The target is an archaeal plasmid stabilization system protein, or possibly one domain of it: MTEAYAFEVKKTLKQKLRRIRKKDTPFFEAVKRKMAQVIEHPTHYKPLRSNLKGVRRVHVKSSFVLLFTVDEVERVVSFVDLNHHDVVYKK

The starting binder is a nanobody (VHH): QVQLAESGGGLVQPGGSLRLSCSASGGISGFLIIGWYRQAPGKQRELVASILLLGSGTTNYADSVKGRFTISRDNVEKRVYLEMNNLKPEDTAVYYCNAPDVFGQYWGQGTQVTVSS

Modelled complex:
């Protein structure tokens, strides 16, 4: 029996997603599908060790990265941000 | 504005069964998860079961109800059900339907389940 987590979405990500839903509904739905995959298997995505404090990431489409944290005790996924790949590599 | 409605609560003898139903005013097809929580007097609200609607349909159960309760959804995506079998006095609580979404979450008003001889 696979266990699903509860989730929350940080305020700044909600604001981005409202804009994305208005401007690019198919992309918004792709983000939602990826959120569902993360919620289904949140520990499948290992945290990054560097300066990211337990932050995990997953690609959405080829160019975007969805950032989240996982509380394994309370079984909650917190979705933090969605970044374009090019923003990460700028400088 | 989404409104959730629960039904199917009631009084039942130990070992009995009940089926709870949760419906949403605009249907359930747009939600990521729908779940059932319960709260007994003087206790914290606890997760009973959840189903991942936007995905593979993965289910989650509290340890105390595994093997006795089953969460499911109907074929026309109007309702989520909680089948409760082999009910015990400790299952007595108000049961709430919950639907978290990207932009907020929604709760029903609750339905009482009482397991007593």

Residues are numbered sequentially along each chain, without an antibody numbering scheme. The target site spans an N-terminal loop (Met1 to Tyr5), a strand bearing Phe7, and helical surfaces. The helices present nonpolar side chains (Leu17, Phe28, Met35, Ala36, Ile39) among charged ones (Lys14, Arg18, Arg21, Lys32, Arg33, Glu40).

Initially, the binder's CDR1 lies against target Phe7, Lys32 and Ala36, its CDR2 reaches Glu40, and its CDR3 extends from Phe7 to Arg21. All mutations are in the binder, and each candidate is made from and compared with the template, the best design so far. All structures and outcomes are computational predictions, and real binding may differ.

Combining p.Ile33Tyr in CDR1 with p.Phe103Met in CDR3 is predicted to impair binding severely. In the template, Ile33 touches target Phe7, while Phe103 lies against target Lys14, Leu17, Arg18, Arg21 and Phe28. The candidate cannot be placed reliably, so neither the added bulk at 33 nor the lost ring at 103 can be singled out.

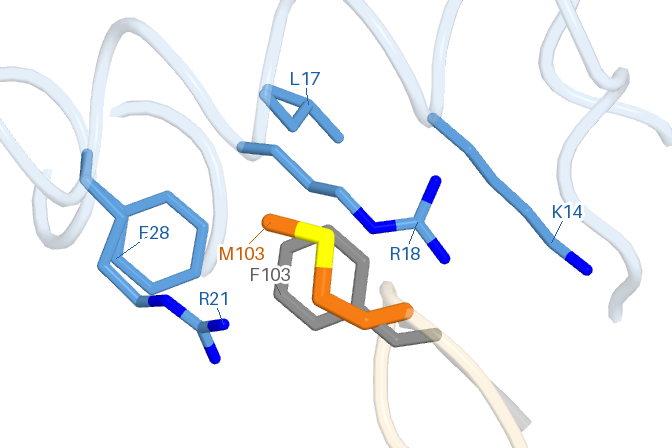
The p.Phe103Met mutation near target Leu17, Arg18 and Phe28, with the old side chain in gray, the new one in orange and target residues in blue. Here and below, any dashes link polar atoms that lie close in one sampled model; only those that persist from model to model count as bonds in the text.

The CDR3 pair p.Pro100Gly and p.Val102Pro is predicted to improve binding and becomes the template. Gly100 gives up most of proline's contact with target Phe7, but Pro102 reaches target Phe28 and Met35 in addition to the Lys32 that valine touched. New hydrogen bonds join the binder's Phe103 backbone to target Lys14 and its Gln105 to the target Phe7 backbone, although the bond from binder Gly30 to target Lys32 is lost. A flexible glycine followed closely by a rigid proline may let the loop settle against the nonpolar helical surface.

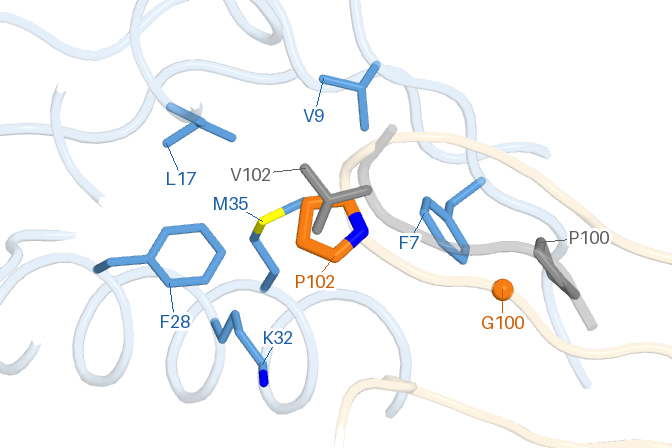
The p.Val102Pro and p.Pro100Gly mutations with target Phe7, Phe28, Lys32 and Met35.

A candidate carrying p.Leu52Asp in CDR2 and p.Phe103Met ranks far lower. No dependable binding arrangement emerges. Leu52 rests against target Glu40, where an aspartate could be repelled, but methionine again replaces the ring at 103 and may contribute.

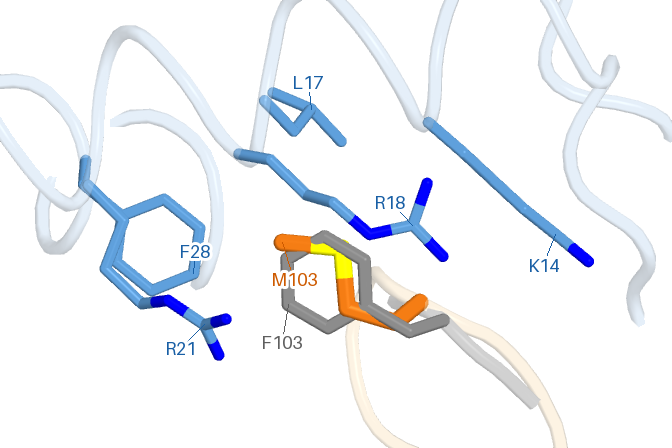
The p.Phe103Met mutation beside target Lys14, Leu17, Arg18, Arg21 and Phe28.

Together, p.Leu32Thr in CDR1 and p.Phe103Tyr are predicted to destabilize the complex greatly. The binder's Leu32 contacts target Phe7, Lys32 and Met35, a largely nonpolar patch that a short, polar threonine may cover poorly. Tyrosine also brings a hydroxyl to position 103, and the modelled complex is too uncertain to separate the effects.

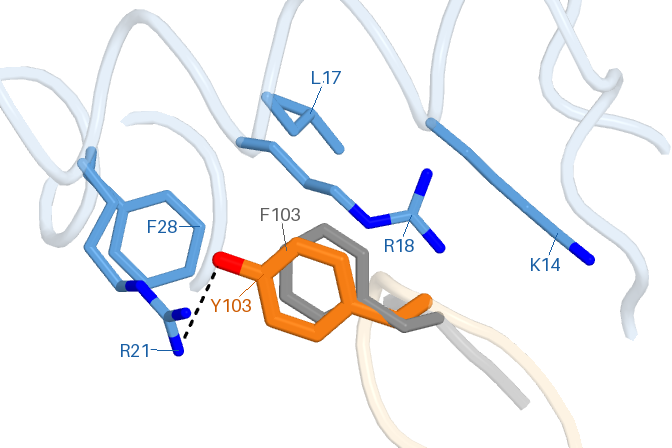
The p.Phe103Tyr mutation among target Leu17, Arg18, Arg21 and Phe28.

With p.Leu32Val and p.Pro102Gln, the design ranks much lower. Val32 touches target Lys32 and Ala36 but loses Phe7 and Met35. Gln102 keeps proline's partners and adds a hydrogen bond to the target Phe28 backbone, while the CDR1 backbone gains bonds to target Lys32. These additions apparently do not offset the shorter side chain at 32, the loss of proline's rigidity, or both.

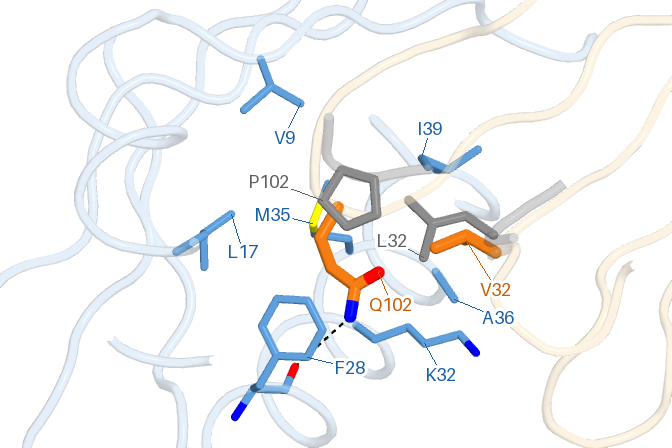
The p.Pro102Gln and p.Leu32Val mutations with target Phe28, Lys32, Met35 and Ala36.

Introducing p.Leu52Lys and p.Pro102Asp is predicted to impair binding sharply. Lysine could in principle pair with target Glu40, and aspartate with target Lys32, yet the binder finds no well-defined position. Both charges replace nonpolar side chains, and burying an aspartate against target Phe28 and Met35 could be especially costly.

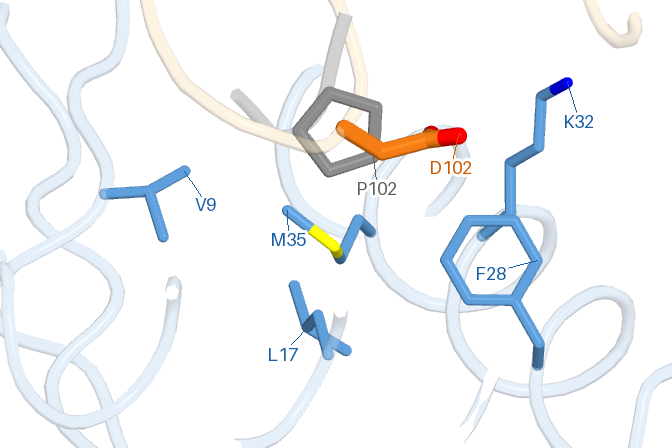
The p.Pro102Asp mutation near target Phe28, Lys32 and Met35.

The CDR2 mutation p.Ser50Thr leaves the ranking essentially unchanged and is not kept. Both side chains only graze target Ala4, so the extra methyl group has little to engage. The binder's framework Leu47 gains contact with Ala4, without evident benefit.

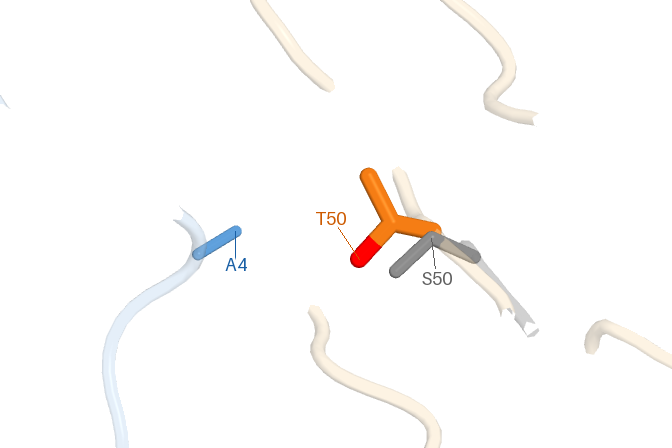
The p.Ser50Thr mutation next to target Ala4.

Pairing p.Leu32Tyr with p.Gln105Phe in CDR3 is predicted to destabilize the complex markedly. The candidate's placement is unresolved. Tyrosine may crowd the patch that leucine occupies, and phenylalanine cannot make glutamine's side-chain hydrogen bond to the target Phe7 backbone.

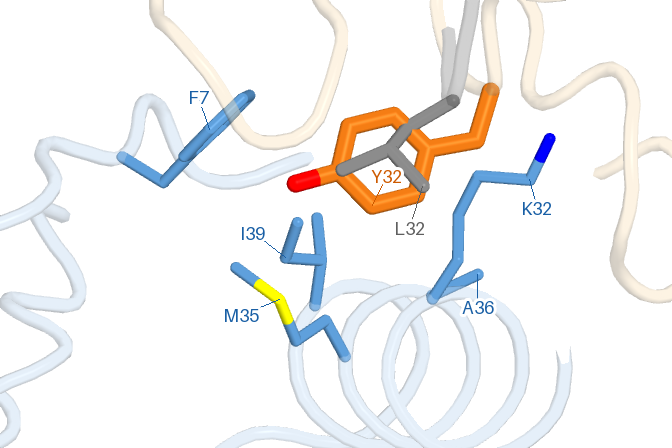
The p.Leu32Tyr mutation with target Phe7, Lys32, Met35, Ala36 and Ile39.

On its own, p.Pro102Phe ranks far lower. The fit of proline against target Phe28, Lys32 and Met35 gives way to a complex with no trustworthy geometry. Because phenylalanine is also nonpolar, the result suggests that this position depends on compact size or backbone constraint as well as hydrophobicity.

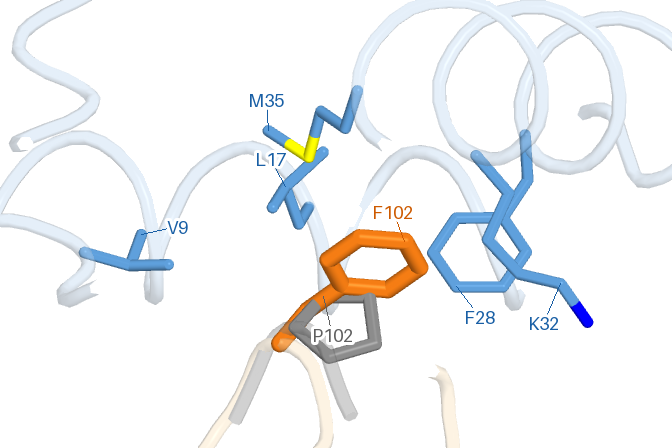
The p.Pro102Phe mutation beside target Leu17, Phe28, Lys32 and Met35.

The mutation p.Ile33Leu is predicted to stabilize the complex and is carried forward. Both isomers contact target Phe7, so the contacts do not explain the gain. Leucine branches farther from the backbone and may simply fit the ring better.

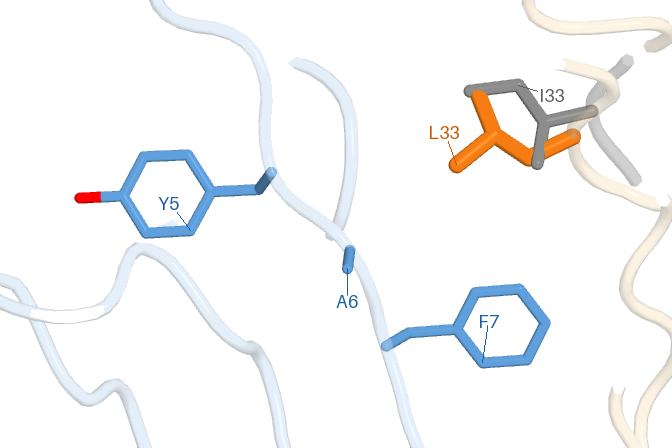
The p.Ile33Leu mutation near target Tyr5, Ala6 and Phe7.

In CDR2, p.Leu54Tyr with p.Thr58Ile has no appreciable effect on predicted binding, and the template stands. Tyr54 keeps leucine's contact with target Ala36 but loses Lys32. Ile58 stays against target Glu40 without threonine's hydrogen bond, suggesting some tolerance along this edge.

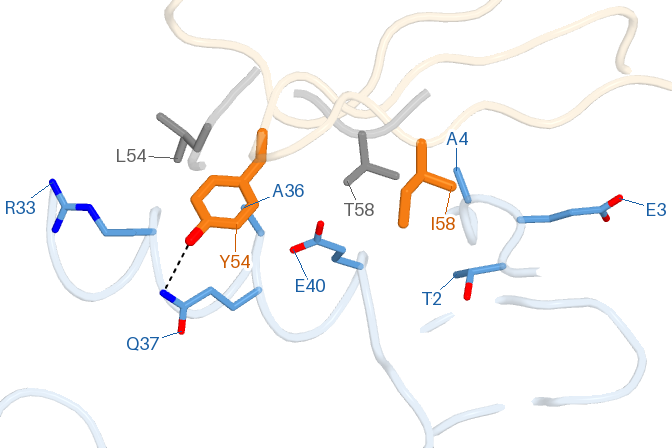
The p.Leu54Tyr and p.Thr58Ile mutations with target Arg33, Ala36, Gln37 and Glu40.

The CDR1 combination of p.Gly30Ala and p.Leu32Pro is predicted to impair binding substantially. The Ala30 backbone hydrogen-bonds to target Lys32, which glycine only brushed. Pro32, however, makes no consistent contact with the target, and the loss of leucine's hold on Phe7, Lys32 and Met35 is the likelier cause.

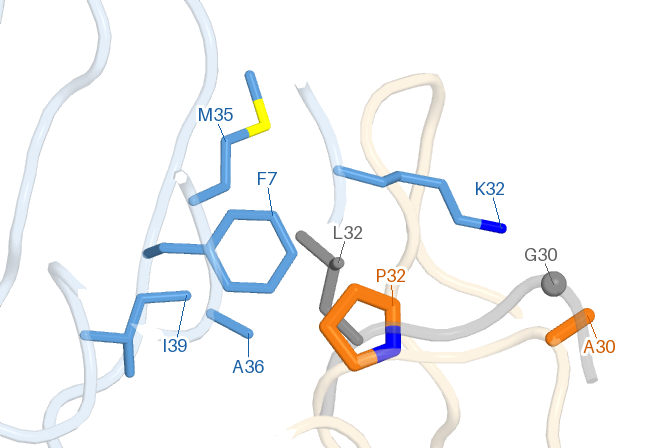
The p.Leu32Pro and p.Gly30Ala mutations near target Phe7, Lys32 and Met35.

Tested alone, p.Thr58Ile ranks about level with the template and is not adopted. Isoleucine again preserves contact with target Glu40 while dropping the hydrogen bond. That bond seems to contribute little in this template, perhaps because water competes for it.

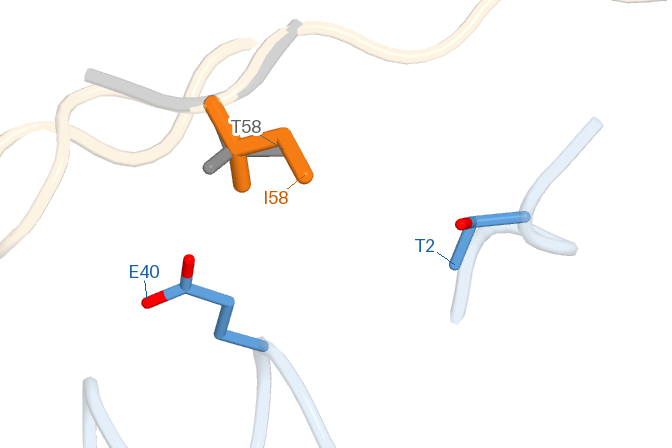
The p.Thr58Ile mutation with target Thr2 and Glu40.

As a single mutation, p.Leu32Tyr is predicted to destabilize the complex severely. Tyrosine retains leucine's partners, adds target Ala36 and Ile39, and hydrogen-bonds to the target Lys32 backbone. Its neighbors lose ground, however: binder Leu52 parts from target Ile39, Leu54 from target Lys32, and Pro102 from target Phe28. The larger ring may gain its own contacts by wedging the surrounding loops away.

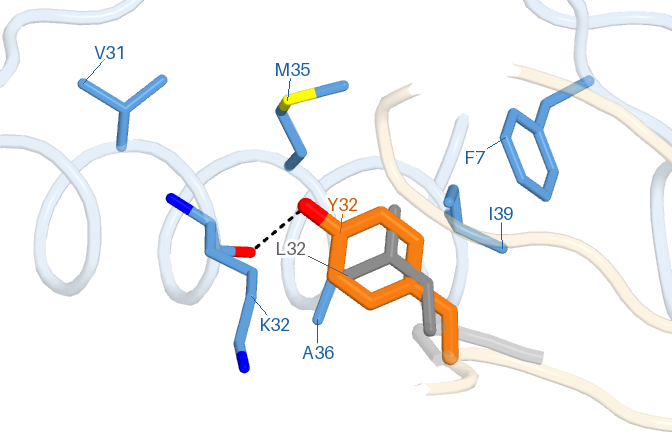
The p.Leu32Tyr mutation among target Phe7, Val31, Lys32, Met35, Ala36 and Ile39.

A candidate with p.Ser56Arg in CDR2 and p.Phe103Val ranks higher and becomes the template. Arg56 replaces serine's hydrogen bond to target Glu40 with a salt bridge. Val103 keeps contact with target Leu17 and Arg18, releases Arg21 and Phe28, and shifts its backbone hydrogen bond from Lys14 to Arg18. In CDR1, Gly30 regains its bond to target Lys32, Leu32 reaches target Ala36, and Leu33 reaches target Ile39. Charge pairing and closer seating of the loops are both plausible causes, and neither mutation is tested separately.

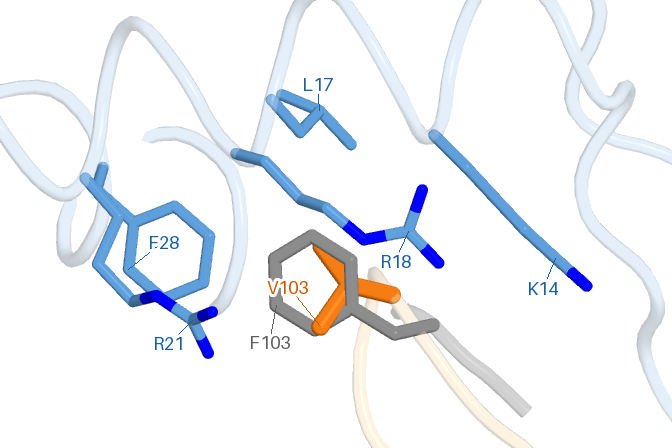
The p.Phe103Val mutation near target Lys14, Leu17, Arg18, Arg21 and Phe28.

Adding p.Thr58Ile and p.Gly100Asn is predicted to impair binding. Ile58 trades the hydrogen bond to target Glu40 for contacts with Thr2 and Ala4, and Asn100 meets target Phe7 more fully than glycine does. Binder Thr59 and Asn60 gain bonds to the target Ala4 backbone, but Leu32 loses target Lys32, Leu33 loses Ile39, and Leu47 loses Ala4. Since isoleucine at 58 is neutral in the preceding template, asparagine is the more likely cause, though the altered context leaves this uncertain.

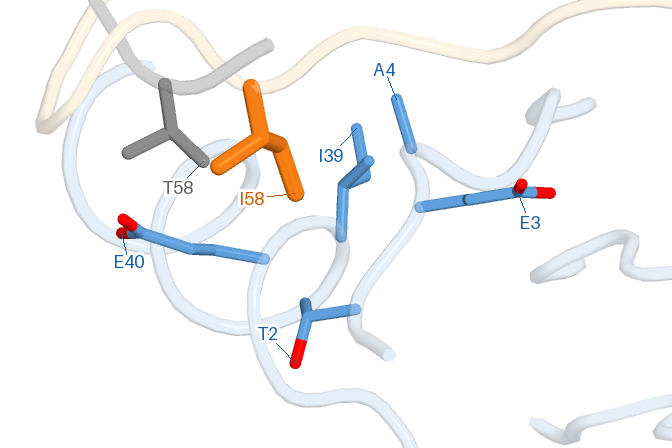
The p.Thr58Ile mutation with target Thr2, Ala4 and Glu40.

The mutations p.Gly30Arg and p.Leu54Tyr leave predicted binding about the same and are not retained. Arg30 preserves the backbone bond to target Lys32 but places a positive charge near target Arg21. Tyr54 exchanges target Lys32 and Arg33 for Gln37 and Glu40, keeping Ala36 and hydrogen-bonding to Gln37. Other contacts shift in both directions, and the gains and losses may roughly cancel.

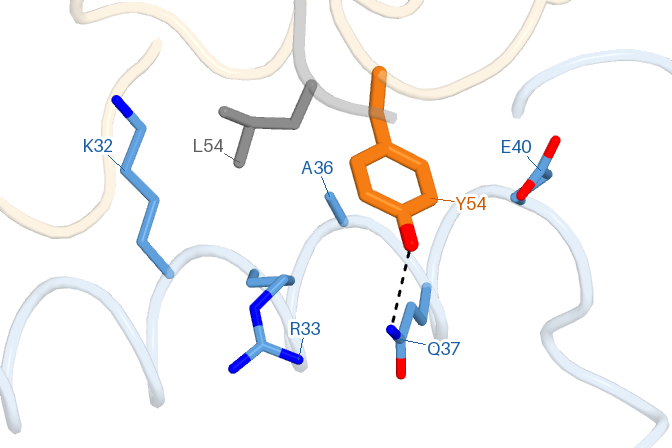
The p.Leu54Tyr mutation beside target Lys32, Arg33, Ala36, Gln37 and Glu40.

The best design carries p.Ile33Leu, p.Ser56Arg, p.Pro100Gly, p.Val102Pro and p.Phe103Val. It ranks far higher than the starting nanobody, and its interface is predicted with confidence.

Its sequence is: QVQLAESGGGLVQPGGSLRLSCSASGGISGFLLIGWYRQAPGKQRELVASILLLGRGTTNYADSVKGRFTISRDNVEKRVYLEMNNLKPEDTAVYYCNAGDPVGQYWGQGTQVTVSS

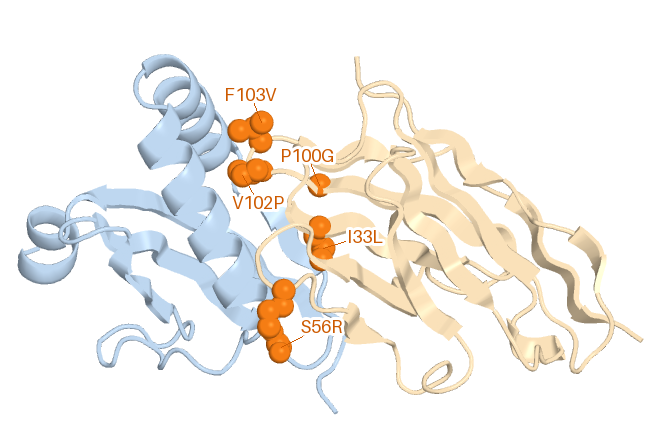
The whole final complex, with the target in pale blue, the binder in pale orange and side chains that differ from the start as orange spheres.

For this target, the predictions favor closely fitting, modestly sized nonpolar side chains at the center of the interface. Binder Leu32 and Leu33 cover the surface formed by target Phe7, Met35, Ala36 and Ile39, while Pro102, introduced together with Gly100, sits against target Phe28, Lys32 and Met35. Leu52 extends the nonpolar coverage, and framework Leu47 meets target Ala4 to Ala6. At the margins, the favored design pairs Arg56 with target Glu40, sets Val103 against target Leu17 and Arg18, and hydrogen-bonds Gln105 to the target Phe7 backbone. Positions 50, 54 and 58 appear to tolerate the substitutions tried, without benefit.

The predictions argue most directly against tyrosine at 32 and phenylalanine at 102. Smaller residues at 32, polar residues at 102, charges at 52, and methionine or tyrosine at 103 also occur only in much lower-ranked candidates, although always alongside another mutation. Extra contacts or hydrogen bonds offer little predicted advantage when they come at the expense of the central nonpolar fit.